The nanobody covered a mostly helical surface of a CsbD-like domain-containing protein from Bacteroidota, where a patch of aromatic and aliphatic side chains lay beside polar, charged loops.

Target sequence: MDANNNGIDDATELRARGNWNEIKGQTKQKWSNLTDDDLHYEEGKQDEWYGRLQQKTGETIDDIKHWFQRTF

Starting nanobody: QVQLQESGGGLVQAGGSLRLSCAASGFTVSTYNMGWYRQAPGKEREFVAWILFPGITDYADSVKGRFTISRDNAKNTVYLQMNSLKPEDTAVYYCARIENPDSGRVAYWGQGTQVTVSS

A model of the two together, with the target as the first chain:
Amino acid sequence: MDANNNGIDDATELRARGNWNEIKGQTKQKWSNLTDDDLHYEEGKQDEWYGRLQQKTGETIDDIKHWFQRTF
Amino acid sequence: QVQLQESGGGLVQAGGSLRLSCAASGFTVSTYNMGWYRQAPGKEREFVAWILFPGITDYADSVKGRFTISRDNAKNTVYLQMNSLKPEDTAVYYCARIENPDSGRVAYWGQGTQVTVSS
């Protein structure tokens, strides 16, 4: 059951969107062949998301997870 | 069934601390985007903090340095440690599973826990 997003103010949305763009930017600095489409996240599809990153980076999924955890 | 159960709210004096808990069932918190939101009387519900599935955290400016979001994957629980509480922190606090960090859309809300900070 999705809530209407009326309870999230404009500053919150801007920060969330801005922060995610910065995170994507840093990820592309780490692995320069990744695109925004590669980094597009959909809920419940985290395995597909990691799989795309693994295929393009050559890293293991565990190493990708650890990089995100250490970096952010 | 996805369920989010908040606890730990209550009445506290300004300058005090509280730790909110959000016990999740029906999914594993470490693989989803989780957040805390709050709603004061007569105001819109606002973002407080999030912890995204890779381990990334962020906070609303009004709580940075005072609040810390964390998770305990063994207990399938998300926490909000609230320090240096102010009367303006008074609100119902909601745990949320966030569908998409780009949009900020929430997929599921908890029932909320009341936090009241007296001056």
């Amino acid at each position: 059951m999705d809530a209407n997003n009326n309870g999230i103010d404009d500053a919150t949305e801007l920060r969330a969107r801005g922060n995610w763009n910065e995170i994507k930017g840093q990820t592309k600095q780490k692995w320069s062949n990744l695109t925004d489409d590669d980094l597009h996240y959909e809920e419940g599809k985290q395995d597909e998301w990691y799989g795309r990153l693994q295929q393009k980076t050559g890293e293991t999924i565990d190493d990708i997870k650890h990089w995100f955890q250490r970096t952010f | 069934q996805v369920q989010l159960q908040e606890s730990g709210g209550g009445l506290v004096q300004a300058g005090g601390s509280l730790r909110l808990s959000c016990a999740a069932s029906g999914f594993t918190v470490s693989t989803y985007n989780m957040g805390w939101y709050r709603q004061a009387p007569g105001k819109e519900r606002e973002f407080v903090a999030w912890i995204l599935f890779p381990g990334i955290t962020d906070y609303a400016d009004s709580v940075k340095g005072r609040f810390t979001i964390s998770r305990d994957n063994a207990k399938n629980t998300v926490y909000l440690q609230m320090n240096s509480l102010k009367p303006e922190d008074t609100a119902v606090y909601y745990c949320a599973r966030i569908e998409n960090p780009d949009s900020g859309r929430v997929a599921y809300w908890g029932q909320g826990t009341q936090v009241t900070v007296s001056s």

Residues were numbered sequentially along each chain. At the start, the binder's CDR2 lay over target W20, I23, W49, Y50, F68 and F72. CDR1 met target E43, G44 and Q46, CDR3 formed salt bridges with target K24 and E43, and the framework rested against target I8, T12 and R15. All structures and interface effects described here were computed, not measured.

## Round 1

P54->I in CDR2 was predicted to strengthen binding. Proline had touched only target F68, while isoleucine also reached I23 and W49, probably filling the hydrophobic patch better. A hydrogen bond to target N19 passed from binder D58 to W50. This design became the parent sequence.

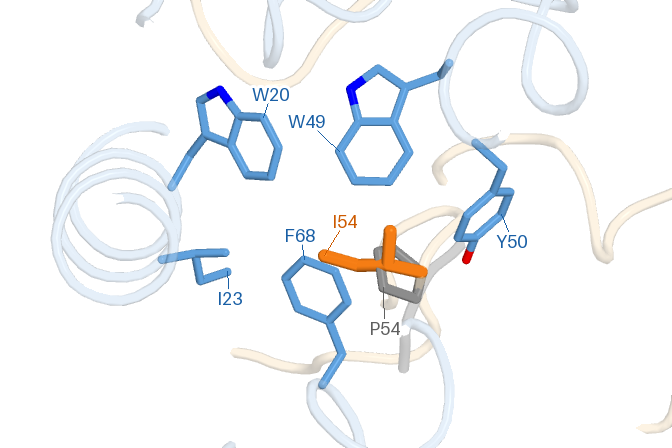
P54->I with the old side chain in gray, the new one in orange, and target W20, I23, W49, Y50 and F68 in blue. Here and below, any dashes link polar atoms that lie close in one sampled model; the text goes by what most predictions agree on, which may be fewer bonds.

## Round 2

T31->N in CDR1 left predicted affinity about the same. Both residues made a backbone hydrogen bond to target Y41 and leaned on Q46, so the two small polar side chains seemed interchangeable. The swap was not kept.

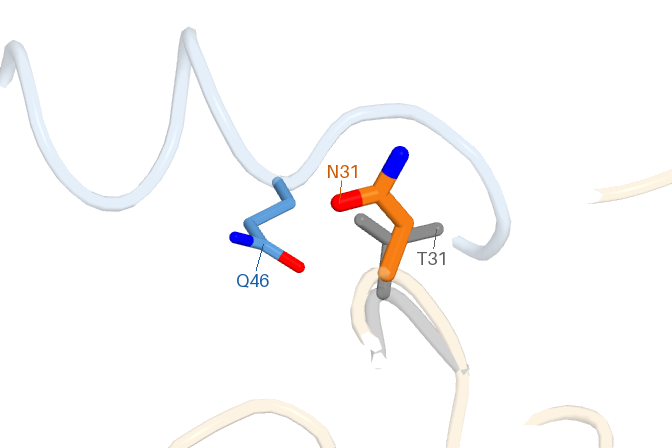
T31->N beside target Q46.

## Round 3

I54->P/D102->E gave a poorer predicted binder and was dropped. Proline gave up target I23 and W49. In CDR3, the longer glutamate kept the salt bridge to target K24 but lost aspartate's hydrogen bonds to R17 and W20. Either swap could have been responsible.

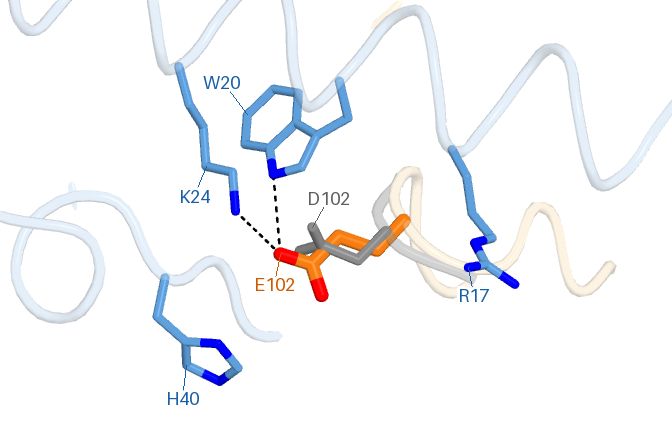
D102->E among target R17, W20, K24 and H40.

## Round 4

T31->N/P101->D was computed to be roughly neutral, and the parent sequence stood. D101 lost proline's contacts with target W20 and Y41, and binder R97 lost its salt bridge to target E43. New hydrogen bonds from binder N31 and S30 to target Q46 may have compensated.

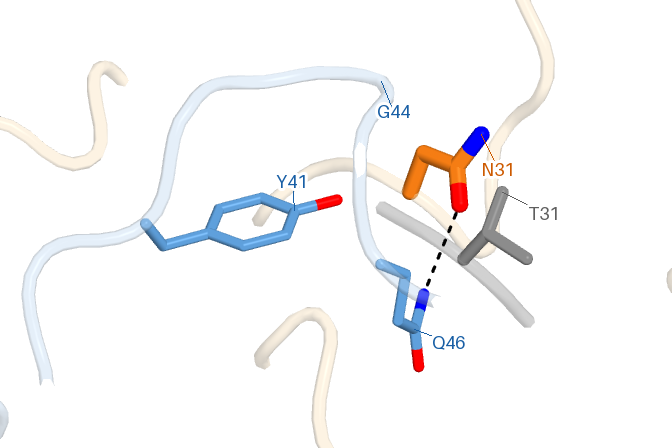
T31->N near target Y41, G44 and Q46.

## Round 5

S30->D/F53->I was predicted to weaken binding and was set aside. Serine had only grazed target Q46, and aspartate found no lasting partner. I53 kept target Y41 and W49 and added Y50, but lost the phenyl ring's contacts with W20 and Q46. The smaller side chain may have covered too little, though its effect was not isolated.

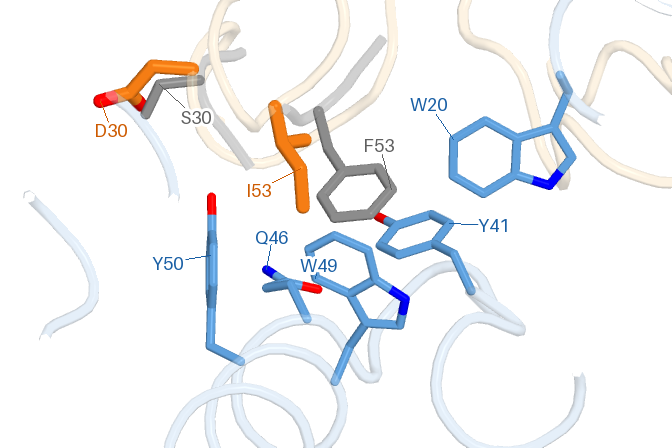
F53->I and S30->D with target W20, Y41, Q46, W49 and Y50.

## Round 6

With D58->L in CDR2, predicted affinity was higher. Aspartate had contacted only target N19, whereas leucine extended to I23, suggesting that this edge of the patch suited a nonpolar group. Binder R45 also gained a backbone hydrogen bond with target D9, while binder W50 lost its bond to target N19. L58 joined I54 in the parent sequence.

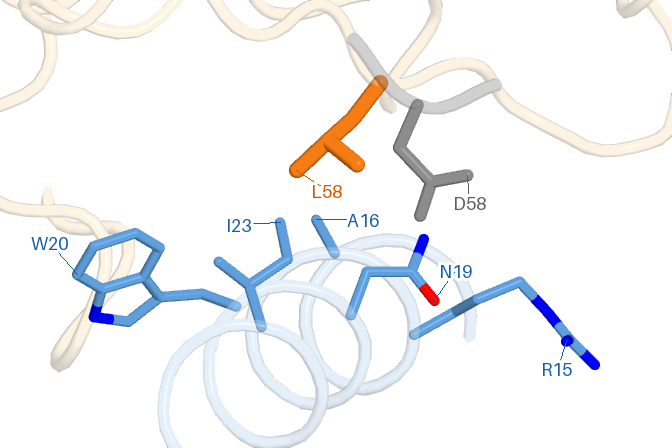
D58->L alongside target A16, N19, W20 and I23.

## Round 7

I54->Y was computed to be strongly unfavorable, so isoleucine stayed. Tyrosine retained target W20, W49 and Y50 but lost F68, and binder F47 lost its backbone hydrogen bond to target T12. The bulky, polar-tipped ring probably fitted poorly among the target's own aromatics.

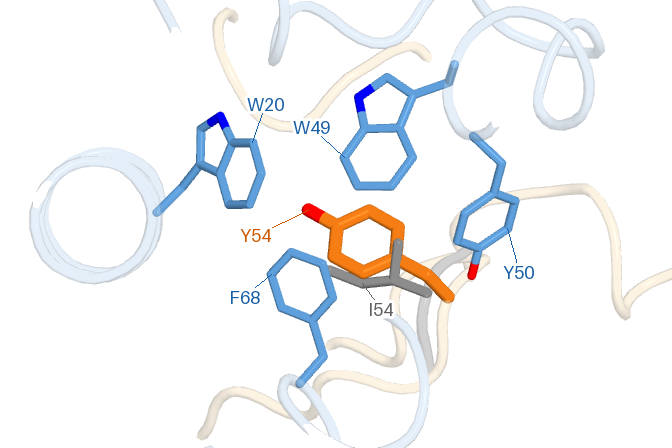
I54->Y among target W20, W49, Y50 and F68.

## Round 8

I54->P, this time alone, was predicted to weaken binding greatly and was discarded. Proline held target W49 and F68 but no longer reached W20 or Y50. As in round 1, isoleucine's greater reach appeared to matter.

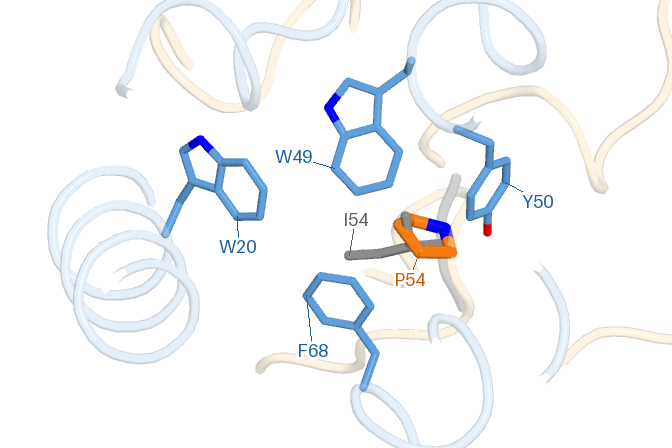
I54->P facing target W20, W49, Y50 and F68.

## Round 9

T31->N/I56->V produced a better predicted binder, and both swaps were carried forward. N31 reproduced threonine's contacts. Valine kept target F68 and F72 while releasing I23, and binder I54 gained a backbone hydrogen bond to target Q69. Since T31->N had been neutral in an earlier parent sequence, the shorter valine may have helped by letting CDR2 settle, but it was not tried alone.

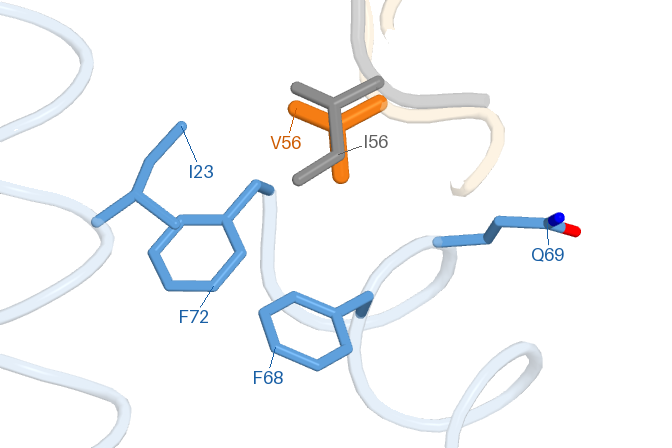
I56->V with target I23, F68, Q69 and F72.

## Round 10

Predicted affinity was far lower with I54->H/V106->R, and neither swap was kept. I54 had rested on target W49, Y50 and F68, and V106 in CDR3 on target N5. Both became more polar, but the complex could not be modelled reliably, leaving the new contacts unknown.

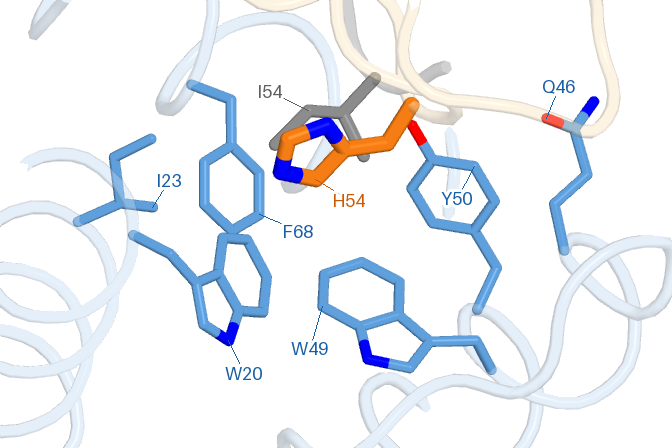
I54->H with target W20, W49, Y50 and F68.

## Round 11

S103->D/V106->T in CDR3 was predicted to be harmful and was dropped. Position 103 stayed at the fringe of the interface, while threonine lost valine's packing and backbone hydrogen bond with target N5. The binder's framework also lost contacts, R45 with target D9 and E46 with target T12. The two swaps' effects could not be separated.

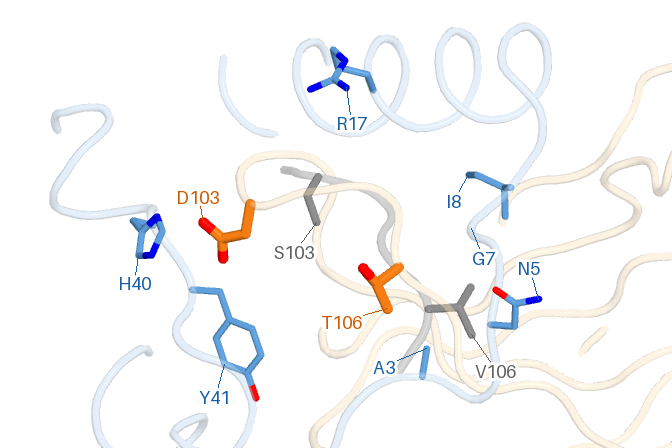
V106->T and S103->D with target A3, N5, R17, H40 and Y41.

## Round 12

F53->K/G55->A made a much poorer predicted binder, and the parent sequence stood. No trustworthy binding arrangement emerged. F53 had lain against target Y41, Q46, W49 and Y50, and G55 had brushed target Q69. A charge among aromatics or lost glycine flexibility could each have contributed.

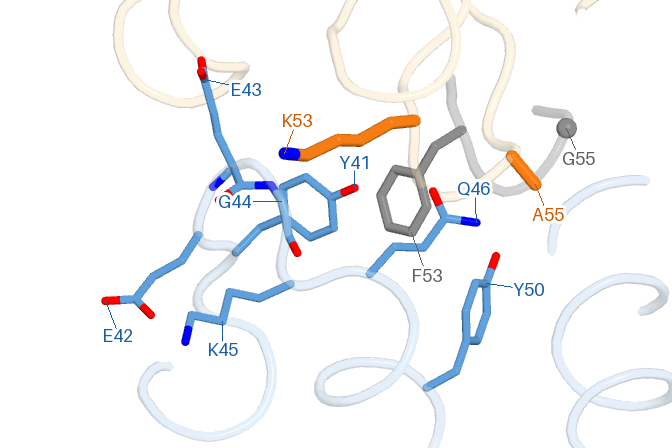
F53->K and G55->A with target Y41, E43, Q46 and Y50.

## Round 13

W50->Y in CDR2 was predicted to be very harmful, so tryptophan stayed. Both rings touched target A16, so that contact did not explain the result. However, binder R45, E46 and F47 lost interactions with target D9 and T12, suggesting that the larger indole helped seat the neighboring framework.

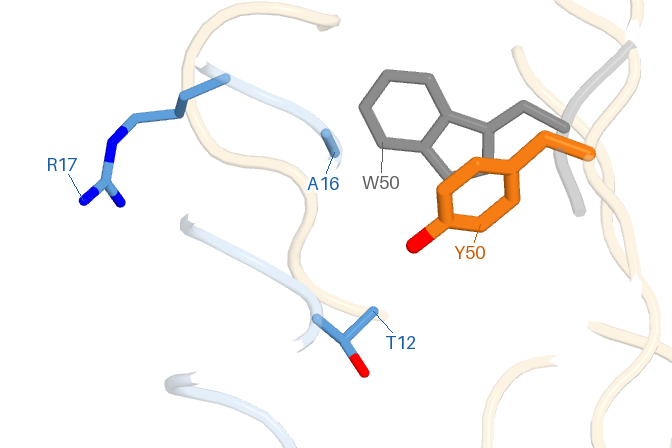
W50->Y beside target T12, A16 and R17.

## Round 14

F53->Y/D102->M was computed to be highly unfavorable and was discarded. The binder's placement was too uncertain to read contacts from. D102 had hydrogen-bonded to target R17, W20 and H40 and formed a salt bridge with K24. Methionine could not supply that charge, although the added hydroxyl at binder position 53 may also have been costly.

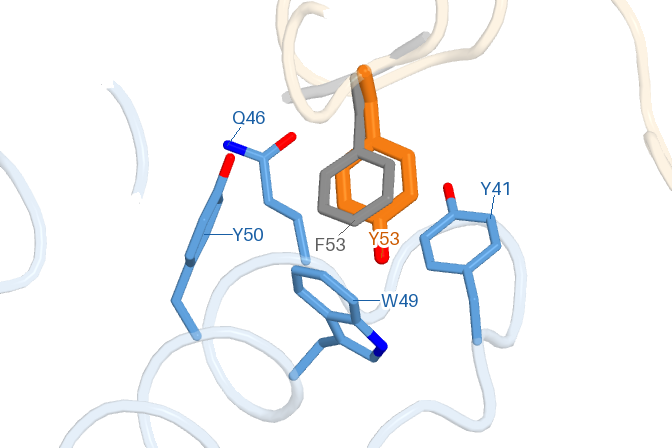
F53->Y with target Y41, Q46, W49 and Y50.

## Round 15

F53->R/S103->T sharply lowered predicted affinity and was not kept. Again, there was no dependable model of the complex. S103 had only skimmed target E13 and R17, so replacing the well-packed F53 with a charged residue seemed the likelier cause, though this remained unproven.

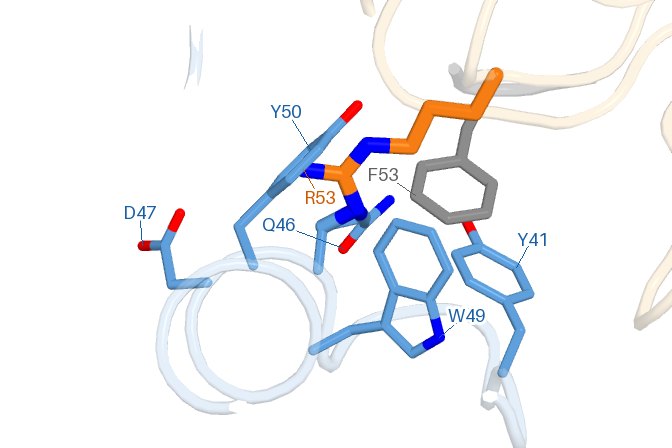
F53->R with target Y41, Q46, D47, W49 and Y50.

## Round 16

W50->M was predicted to weaken binding, leaving the parent sequence unchanged. Methionine scarcely reached target A16, binder L58 lost target I23, and binder R45 and E46 lost their contacts with target D9 and T12. Like tyrosine, it seemed unable to replace the broad support of tryptophan.

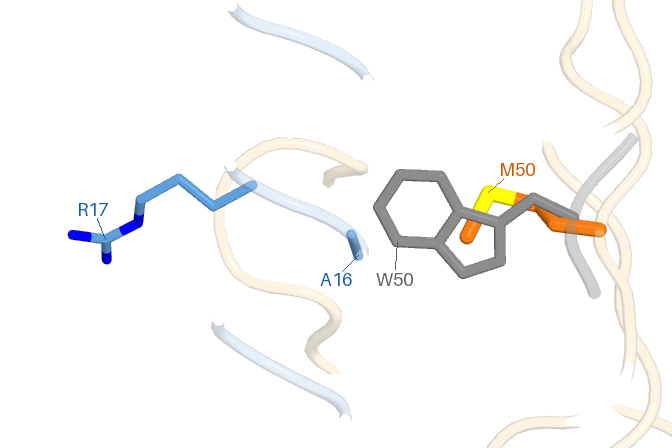
W50->M near target A16 and R17.

## Round 17

P101->R in CDR3 gave a far poorer predicted binder and was dropped. Proline had sat against target W20 and Y41, whereas arginine merely grazed H40, and contacts shifted in CDR1 and the framework. Aspartate had been tolerated here alongside T31->N, so arginine's length or positive charge may have mattered more than the lost packing.

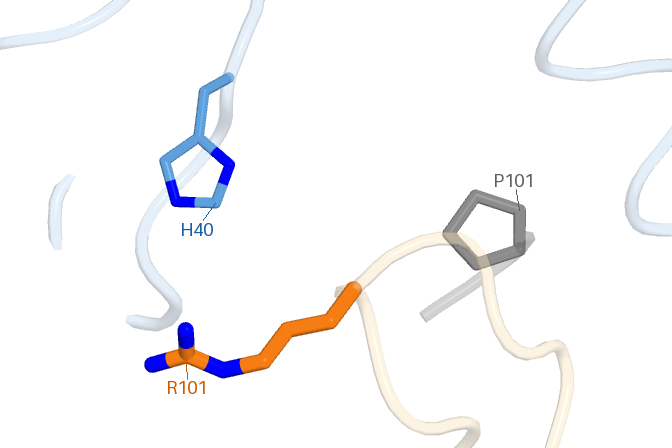
P101->R near target H40, with the old binder laid onto the new pose.

## Round 18

L58->I/A107->S was computed to be favorable and became the parent sequence. Isoleucine kept target N19 and I23 and added A16. In CDR3, serine hydrogen-bonded to target E43, which alanine had hardly reached. Better packing and the new polar contact could both have contributed.

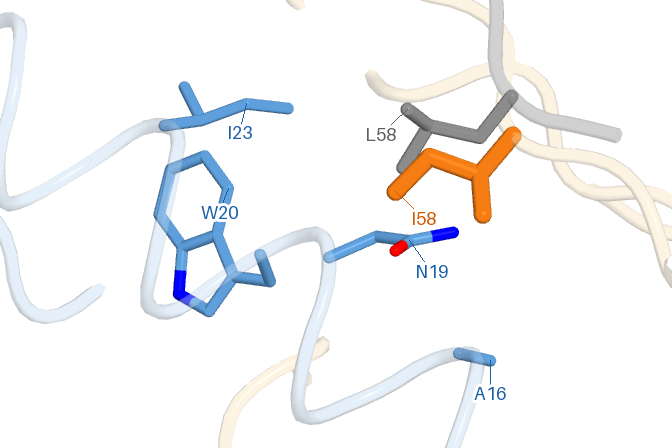
L58->I alongside target A16, N19, W20 and I23.

## Round 19

With P101->L/S107->A, predicted affinity was lower, and neither swap was kept. Leucine touched target W20 as proline had, but alanine lost the hydrogen bond to target E43. Binder R97 also stopped packing against that glutamate, and binder I58 lost target A16. This was consistent with a useful role for S107, without isolating it.

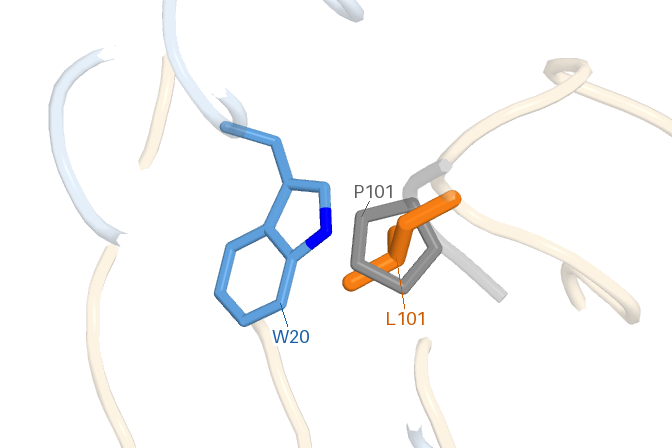
P101->L beside target W20.

## What the predictions favored

The best design came from round 18 and carried T31->N/P54->I/I56->V/D58->I/A107->S. It was a far better predicted binder than the start, with a confidently modelled interface.

Final nanobody: QVQLQESGGGLVQAGGSLRLSCAASGFTVSNYNMGWYRQAPGKEREFVAWILFIGVTIYADSVKGRFTISRDNAKNTVYLQMNSLKPEDTAVYYCARIENPDSGRVSYWGQGTQVTVSS

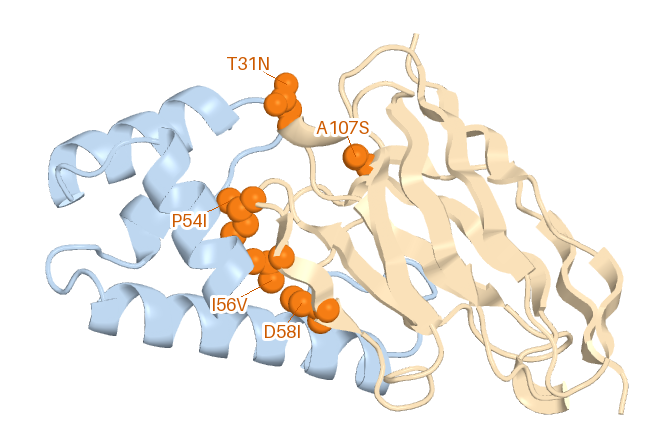
The whole final complex, with the target pale blue, the binder pale orange, and side chains that differ from the start as orange spheres.

Above all, the predictions favored a closely fitted hydrophobic CDR2. Isoleucine at binder position 54 suited target W20, W49, Y50 and F68, and a branched aliphatic residue at binder position 58 suited the helix face around target N19 and I23. Tryptophan was preferred at binder position 50, and valine sufficed at 56. Binder F53 appeared worth preserving, although it was only changed in paired swaps.

Around this core, the favored designs kept short polar side chains: binder D102 against target W20 and K24, and probably binder S107 against target E43. Binder position 31 accepted threonine or asparagine, and nothing tried improved on proline at 101.

The predictions disfavored proline or tyrosine at binder position 54, tyrosine or methionine at 50, and arginine at 101. Pairs of swaps that placed a positive charge at 53 or removed the acid at 102 also had far lower predicted affinity.